The target is chorismate mutase from Haloarculaceae.

Target sequence: MADETADLAELRDEIDRIDDDLVDLIAKRVRTAERVAEVKSDAGTDLVDEGREAVVRANYADNFRQQDLDPERGRELADSLIALSLAREREVVRDK

Starting binder sequence: SMKEEKKRIINELLDELEEEMDERIDEVYEEYGLGSPEARKKVRELKDRFFGKFEKLAELLKQ

In silico complex, binder last:
């Protein structure tokens, strides 16, 4: 049983690959939010949607609970993603 | 101004509504268990109902 502990370098490489995948999903989420913003702009609807934002925070909290993670950290993550998406949504509406 | 006070009050009500939704969701998981399909269904239904309430209340910000 020469080395049963995981190689630290291999674990760091795995985390880096996971983080690459996370960023890819974040970019997809932002692009989807841009498409939502165009639909709302064409319909004359406000970009900020407090009800939807509250539900998104609850979804992240629930998903974190299901993974045995602190739900408050999930709400914080959702807030960051919402802020990122809103900034891009406002850019999309201005460029029309 | 009355417009700024109205917006402040509505935002406080939105915060309170979100806290209520979170509390009701916690209660469902405490009663039925985190892995329960029944709990997940109830939580989904709660989110849908509260979304409607959020939308109605947020509409007042446009007035």
């Amino acid at each position: 049983m020469a080395d049963e502990t995981a190689d630290l370098a291999e674990l760091r490489d795995e985390i880096d690959r996971i983080d690459d995948d996370l960023v890819d999903l974040i970019a997809k989420r932002v692009r989807t939010a841009e498409r939502v913003a165009e639909v709302k702009s064409d319909a004359g609807t406000d970009l900020v949607d407090e009800g939807r934002e509250a539900v998104v925070r609850a979804n992240y909290a629930d998903n974190f609970r299901q993974q045995d993670l602190d739900p408050e950290r999930g709400r914080e993550l959702a807030d960051s993603l919402i802020a990122l998406s809103l900034a891009r949504e406002r850019e999309v509406v201005r460029d029309k | 101004s009355m417009k700024e006070e109205k917006k402040r009050i509505i935002n406080e009500l939105l915060d309170e509504l979100e806290e209520e939704m979170d509390e009701r969701i916690d209660e469902v998981y405490e009663e039925y268990g985190l892995g329960s399909p029944e709990a997940r269904k109830k939580v989904r239904e709660l989110k849908d109902r509260f979304f409607g309430k959020f939308e109605k209340l947020a509409e007042l910000l446009k007035q």

All structures and binding outcomes here are computer predictions, not measurements.

## Variant 1

The starting minibinder, the first template, receives K47R, E55D and L61A. K47 contacts target A58 and N59 and pairs with D62, E55 sits near the like-charged target D49, and L61 grazes target E50. The variant is predicted to bind worse and is dropped. It has no reliable pose, leaving the cause unresolved.

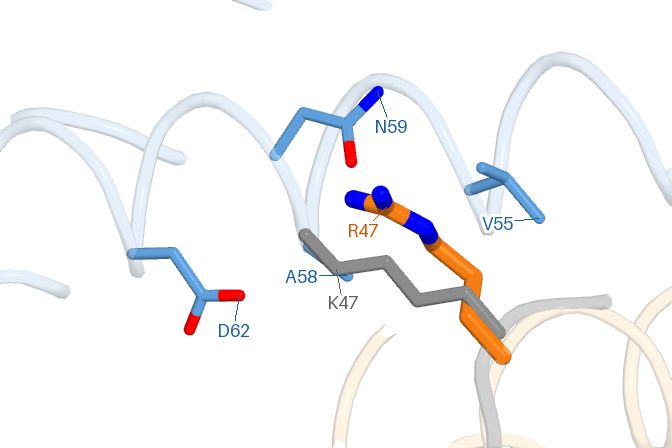
K47R overlaid on the template's pose near target V55, A58, N59 and D62, with the old side chain gray, the new one orange and target residues blue. Here and below, any dashes link polar atoms that lie close in one sampled model; the discussion ignores those that don't recur across predictions.

## Variant 2

Y29W and V43Y enlarge two binder side chains: Y29 rests on target D62 and R65, and V43 brushes D62. The pair is predicted to weaken binding and is discarded. Placement becomes uncertain, perhaps because this patch cannot accommodate the added bulk.

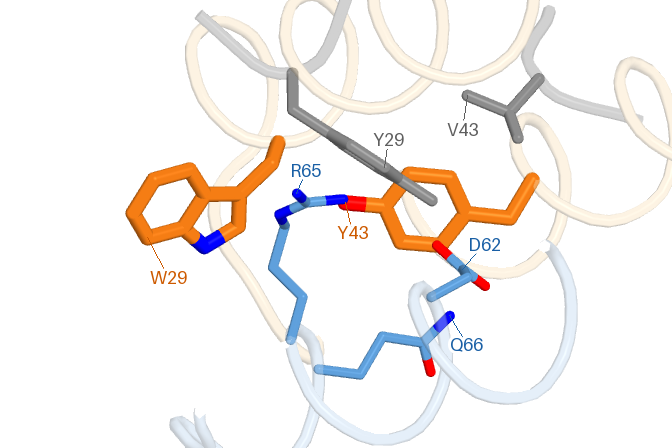
Y29W and V43Y beside target D62, R65 and Q66.

## Variant 3

The edits are E18Y, D22Q and K62Y. Binder E18 and D22 form salt bridges with target R57 and R75, respectively, while K62 skims target D46. Binding is predicted to diminish, so the template stays. No dependable pose emerges, plausibly because neutral replacements cannot pair with the arginines' charges.

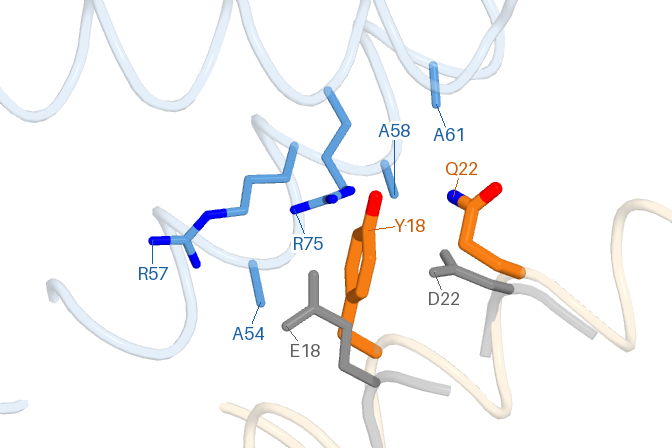
E18Y and D22Q near target A54, R57 and R75.

## Variant 4

Y29K, V43F and F54H alter the binder's contact with target D62 and R65, its light touch on D62, and its packing against target G51 and A54, respectively. This variant is predicted to bind worse and is set aside. Its pose is unresolved; losing the packing of Y29 and F54 may contribute.

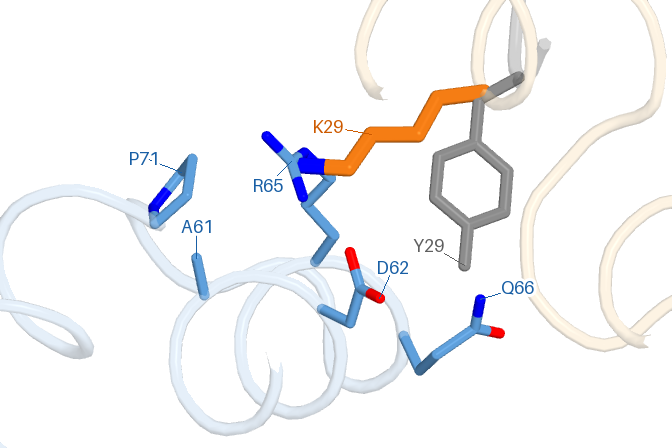
Y29K overlaid on the template's pose near target D62, R65 and Q66.

## Variant 5

D26E and K62R both preserve charge. Binder D26 pairs with target R65, and K62 only grazes target D46. The edits are predicted to strengthen binding and enter the template. E26 keeps the salt bridge, while R62 packs against D46, pairs with target D46 and E50, and hydrogen-bonds to the target V48 backbone. Arginine's broad charged group likely suits this acidic region, although neither edit is isolated.

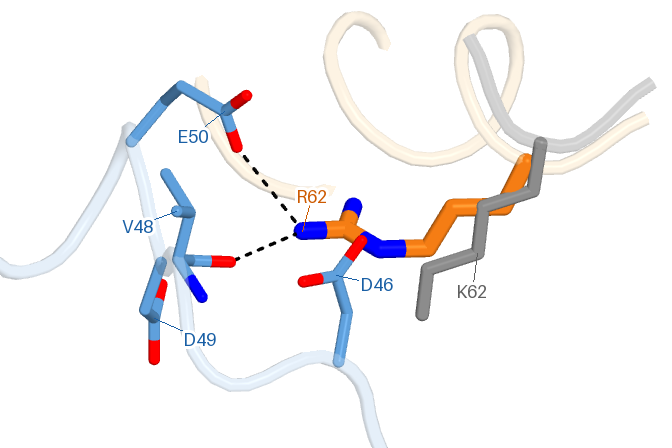
K62R among target D46, V48, D49 and E50.

## Variant 6

N11R, D15K and M21L lie in the binder's first helix. N11 and D15 have no steady target contact, and M21 now only brushes target A54 and A58. The combination is predicted to boost binding greatly and becomes the template.

R11 lies against target E50 and forms a salt bridge with it, K15 makes no lasting contact, and L21 grazes target A58. Binder D22 gains a bridge to target R65, although hydrogen bonds to target Q66 disappear. Added positive charge facing acidic E50 is a plausible reason, but the edits share the credit.

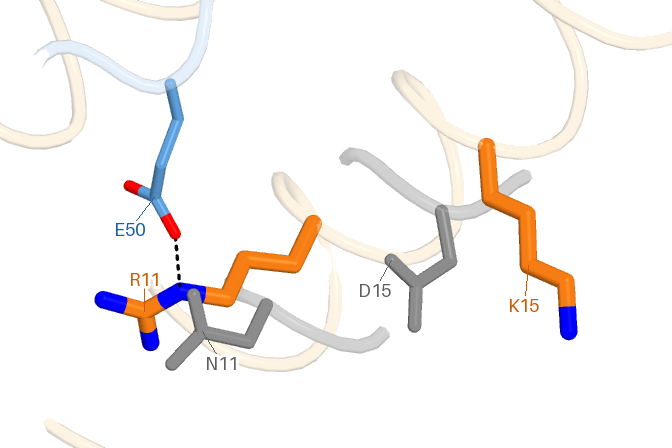
N11R and D15K with target E50.

## Variant 7

L14I and R40Y replace a binder leucine packed against target E50 and an arginine lightly touching target Q66. Predicted binding is about unchanged, and neither edit is kept. Y40 rests on Q66, but I14 only skims target E50 and A54, and binder R11 loses its packing on E50. Gains and losses may cancel.

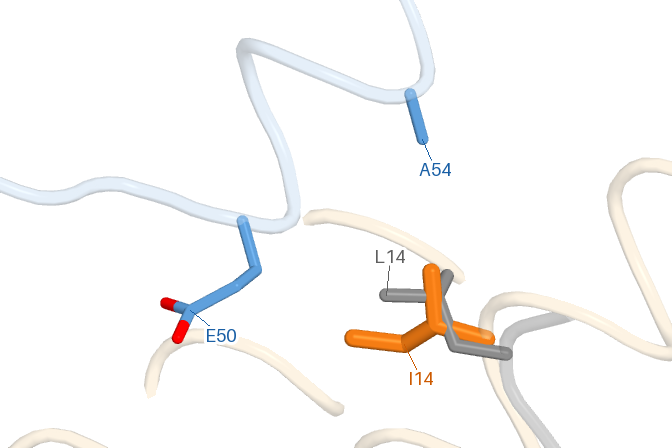
L14I near target E50 and A54.

## Variant 8

R11E and E18I change the binder residues that pair with target E50 and R57, respectively. The variant is predicted to bind far worse and is rejected. It has no trustworthy pose. Probably E11 repels E50, while nonpolar I18 leaves R57 without its partner.

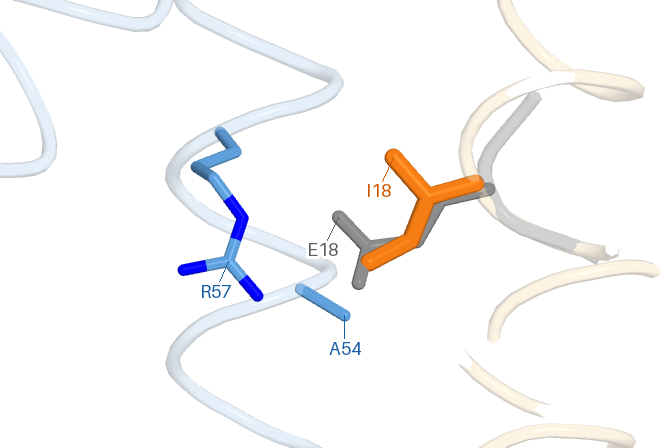
E18I overlaid on the template's pose near target A54 and R57.

## Variant 9

L34I changes a binder loop residue that now only grazes target R65 and Q66. This single edit is predicted to strengthen binding and is carried forward. I34 packs against both residues, suggesting that branching closer to the backbone fits their side chains more snugly.

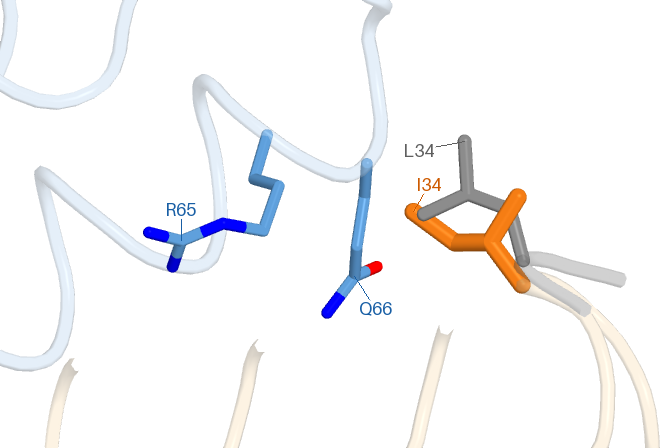
L34I beside target R65 and Q66.

## Variant 10

R11W, E26Q and F54W come together. Binder R11 pairs with target E50, E26 brushes target R65, and F54 covers target G51, A54 and V55. Binding is predicted to weaken sharply, and the template stands.

The binder shifts. W11 only grazes E50, Q26 still brushes R65, and W54 hydrogen-bonds to the E50 backbone but leaves V55. Binder R62 also loses a bridge it has by now formed with target D49. Lost charge pairs and an oversized ring may both contribute.

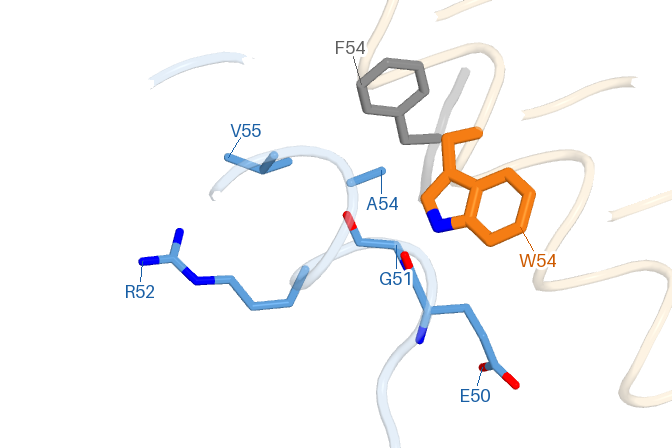
F54W near target E50, G51, A54 and V55.

## Variant 11

L21E and I34V replace a binder leucine skimming target A58 and the isoleucine resting on target R65 and Q66. They are predicted to diminish binding severely and are dropped. The pose is uncertain; glutamate may be unwelcome beside nonpolar A58, and valine may be too short for the loop contact.

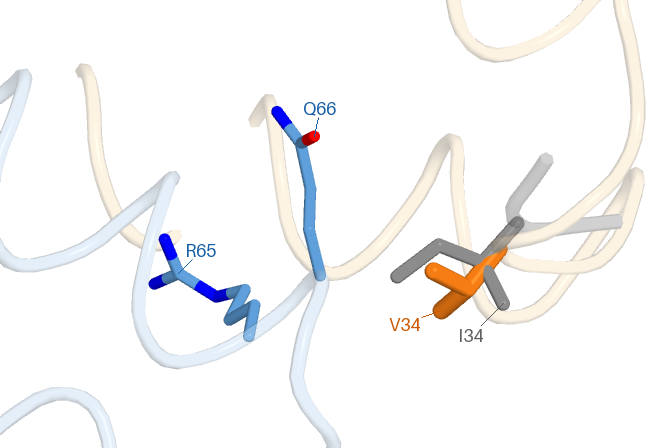
I34V near target R65 and Q66.

## Variant 12

E18W and R62K alter binder residues that form salt bridges with target R57 and D49, respectively. The variant is predicted to bind much worse and is not retained. W18 spreads over target A54, R57, A58, A61 and R75 and hydrogen-bonds to the A54 backbone, while K62 has no steady contact. Broader packing apparently cannot replace the lost charge pairs.

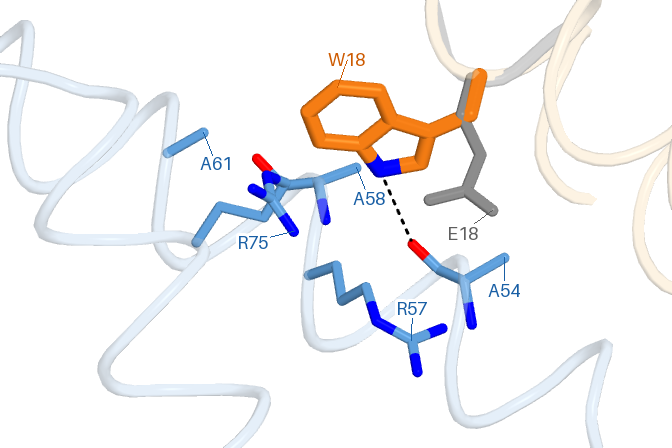
E18W among target A54, R57, A58, A61 and R75.

## Variant 13

V28I, F50Y and G52K change binder positions with no lasting target contact. Predicted binding stays about level, and the template is unchanged. The new residues also make no steady contact, which probably explains the tolerance.

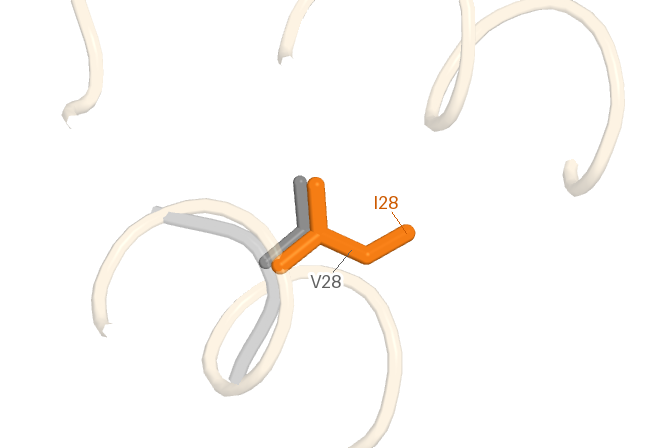
V28I, with no target residue close enough to draw.

## Variant 14

M2E changes a binder residue without steady target contact, and A58G trims one that grazes target D49 and G51. Together they are predicted to boost binding, and both are adopted. E2 remains unengaged, G58 brushes G51, and binder R62 regains packing against target D46. Removing a methyl group may let the helix settle closer, but the contacts do not establish this.

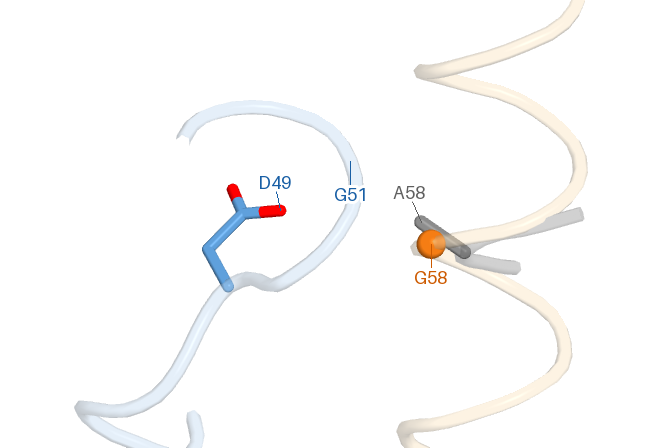
A58G near target D49 and G51.

## Variant 15

R11K and F54L modify the binder's partner for target E50 and the ring covering target G51, A54 and V55. The pair is predicted to weaken binding greatly and is discarded. K11 keeps the salt bridge without the packing, L54 loses G51, and binder Y29 no longer rests on target D62. Charge and hydrophobicity alone seem insufficient without the flat surfaces of arginine and phenylalanine.

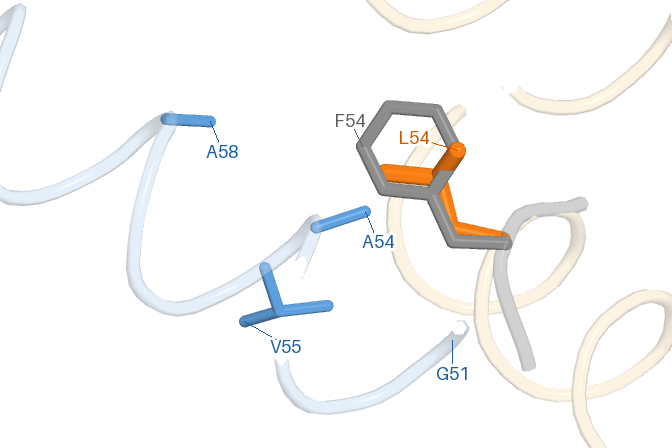
F54L near target G51, A54, V55 and A58.

## Variant 16

I25V and L61A shorten two binder residues: I25 brushes target D62 and R65, and L61 now packs against target E50. This variant is predicted to bind worse, so the template stays. V25 keeps its light contacts, but A61 only grazes E50, and binder L14 loses packing on target A54. Reduced nonpolar coverage is a likely cause.

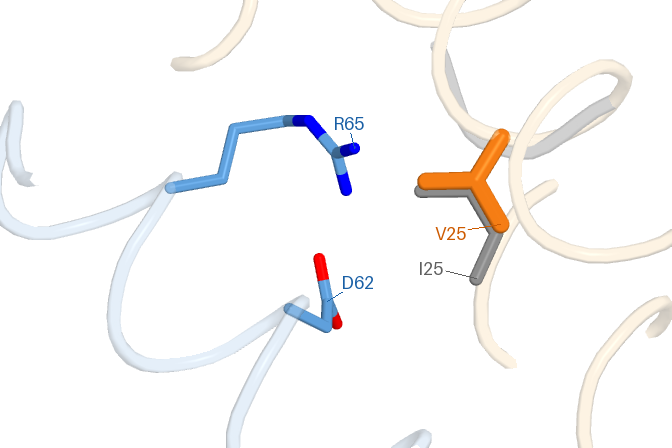
I25V near target D62 and R65.

## Variant 17

The edits are D22E, I34Q and R62E. Binder D22 pairs with target R65 and R75, I34 rests on target R65 and Q66, and R62 contacts target D46 and D49. Binding is predicted to diminish sharply, and none is kept.

E22 preserves both bridges. Q34 packs on R65 and hydrogen-bonds to its backbone but loses Q66, and binder Y29 loses packing on target D62. E62 sits near the like-charged D49, making repulsion a likely contributor.

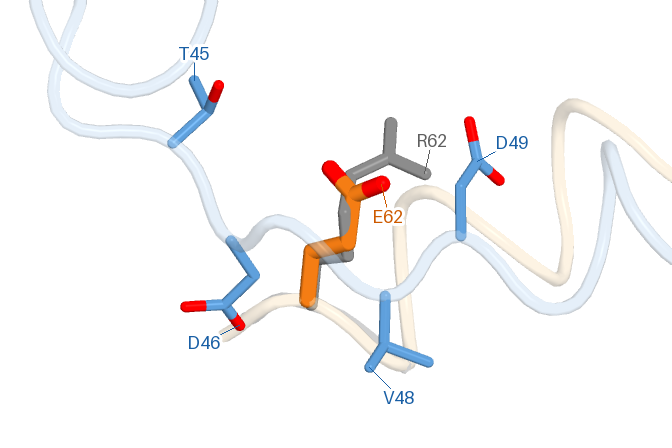
R62E near target T45, D46, V48 and D49.

## Final design

Variant 14 is the best design overall and is predicted to bind far better than the start, with a confidently modelled interface. It carries M2E, N11R, D15K, M21L, D26E, L34I, A58G and K62R.

Final binder sequence: SEKEEKKRIIRELLKELEEELDERIEEVYEEYGIGSPEARKKVRELKDRFFGKFEKLGELLRQ

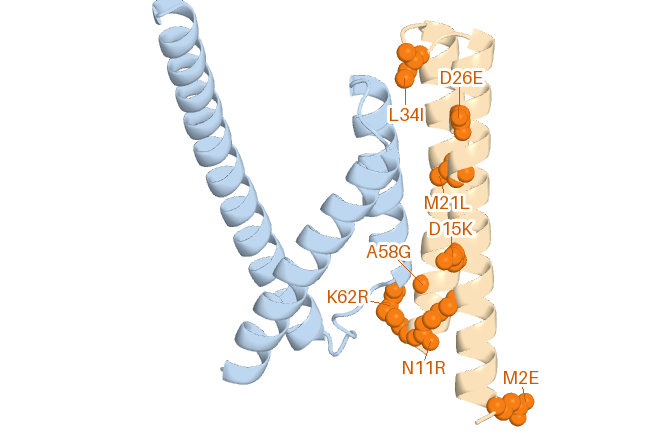
The final complex, with the target pale blue, the binder pale orange and side chains that differ from the start as orange spheres.

## What the target wants

The predictions favor charges matched to each part of the site. Binder arginines at 11 and 62 meet the target's acidic D46, D49 and E50, while binder E18 and D22 meet target R57, R65 and R75. Binder K47 engages target N59 and D62, and R40 hydrogen-bonds to target Q66.

They also favor closely fitted packing: binder F51 and F54 over the target helix from G51 to N59, L14 and L61 against target E50, Y29 against target D62 and R65, and isoleucine at 34 against target R65 and Q66.

Changes to avoid, judging mostly from combined edits, are acids or lysines at binder positions 11 and 62, nonpolar or aromatic replacements for E18, resizing Y29 or F54, and shortening I34 or L61.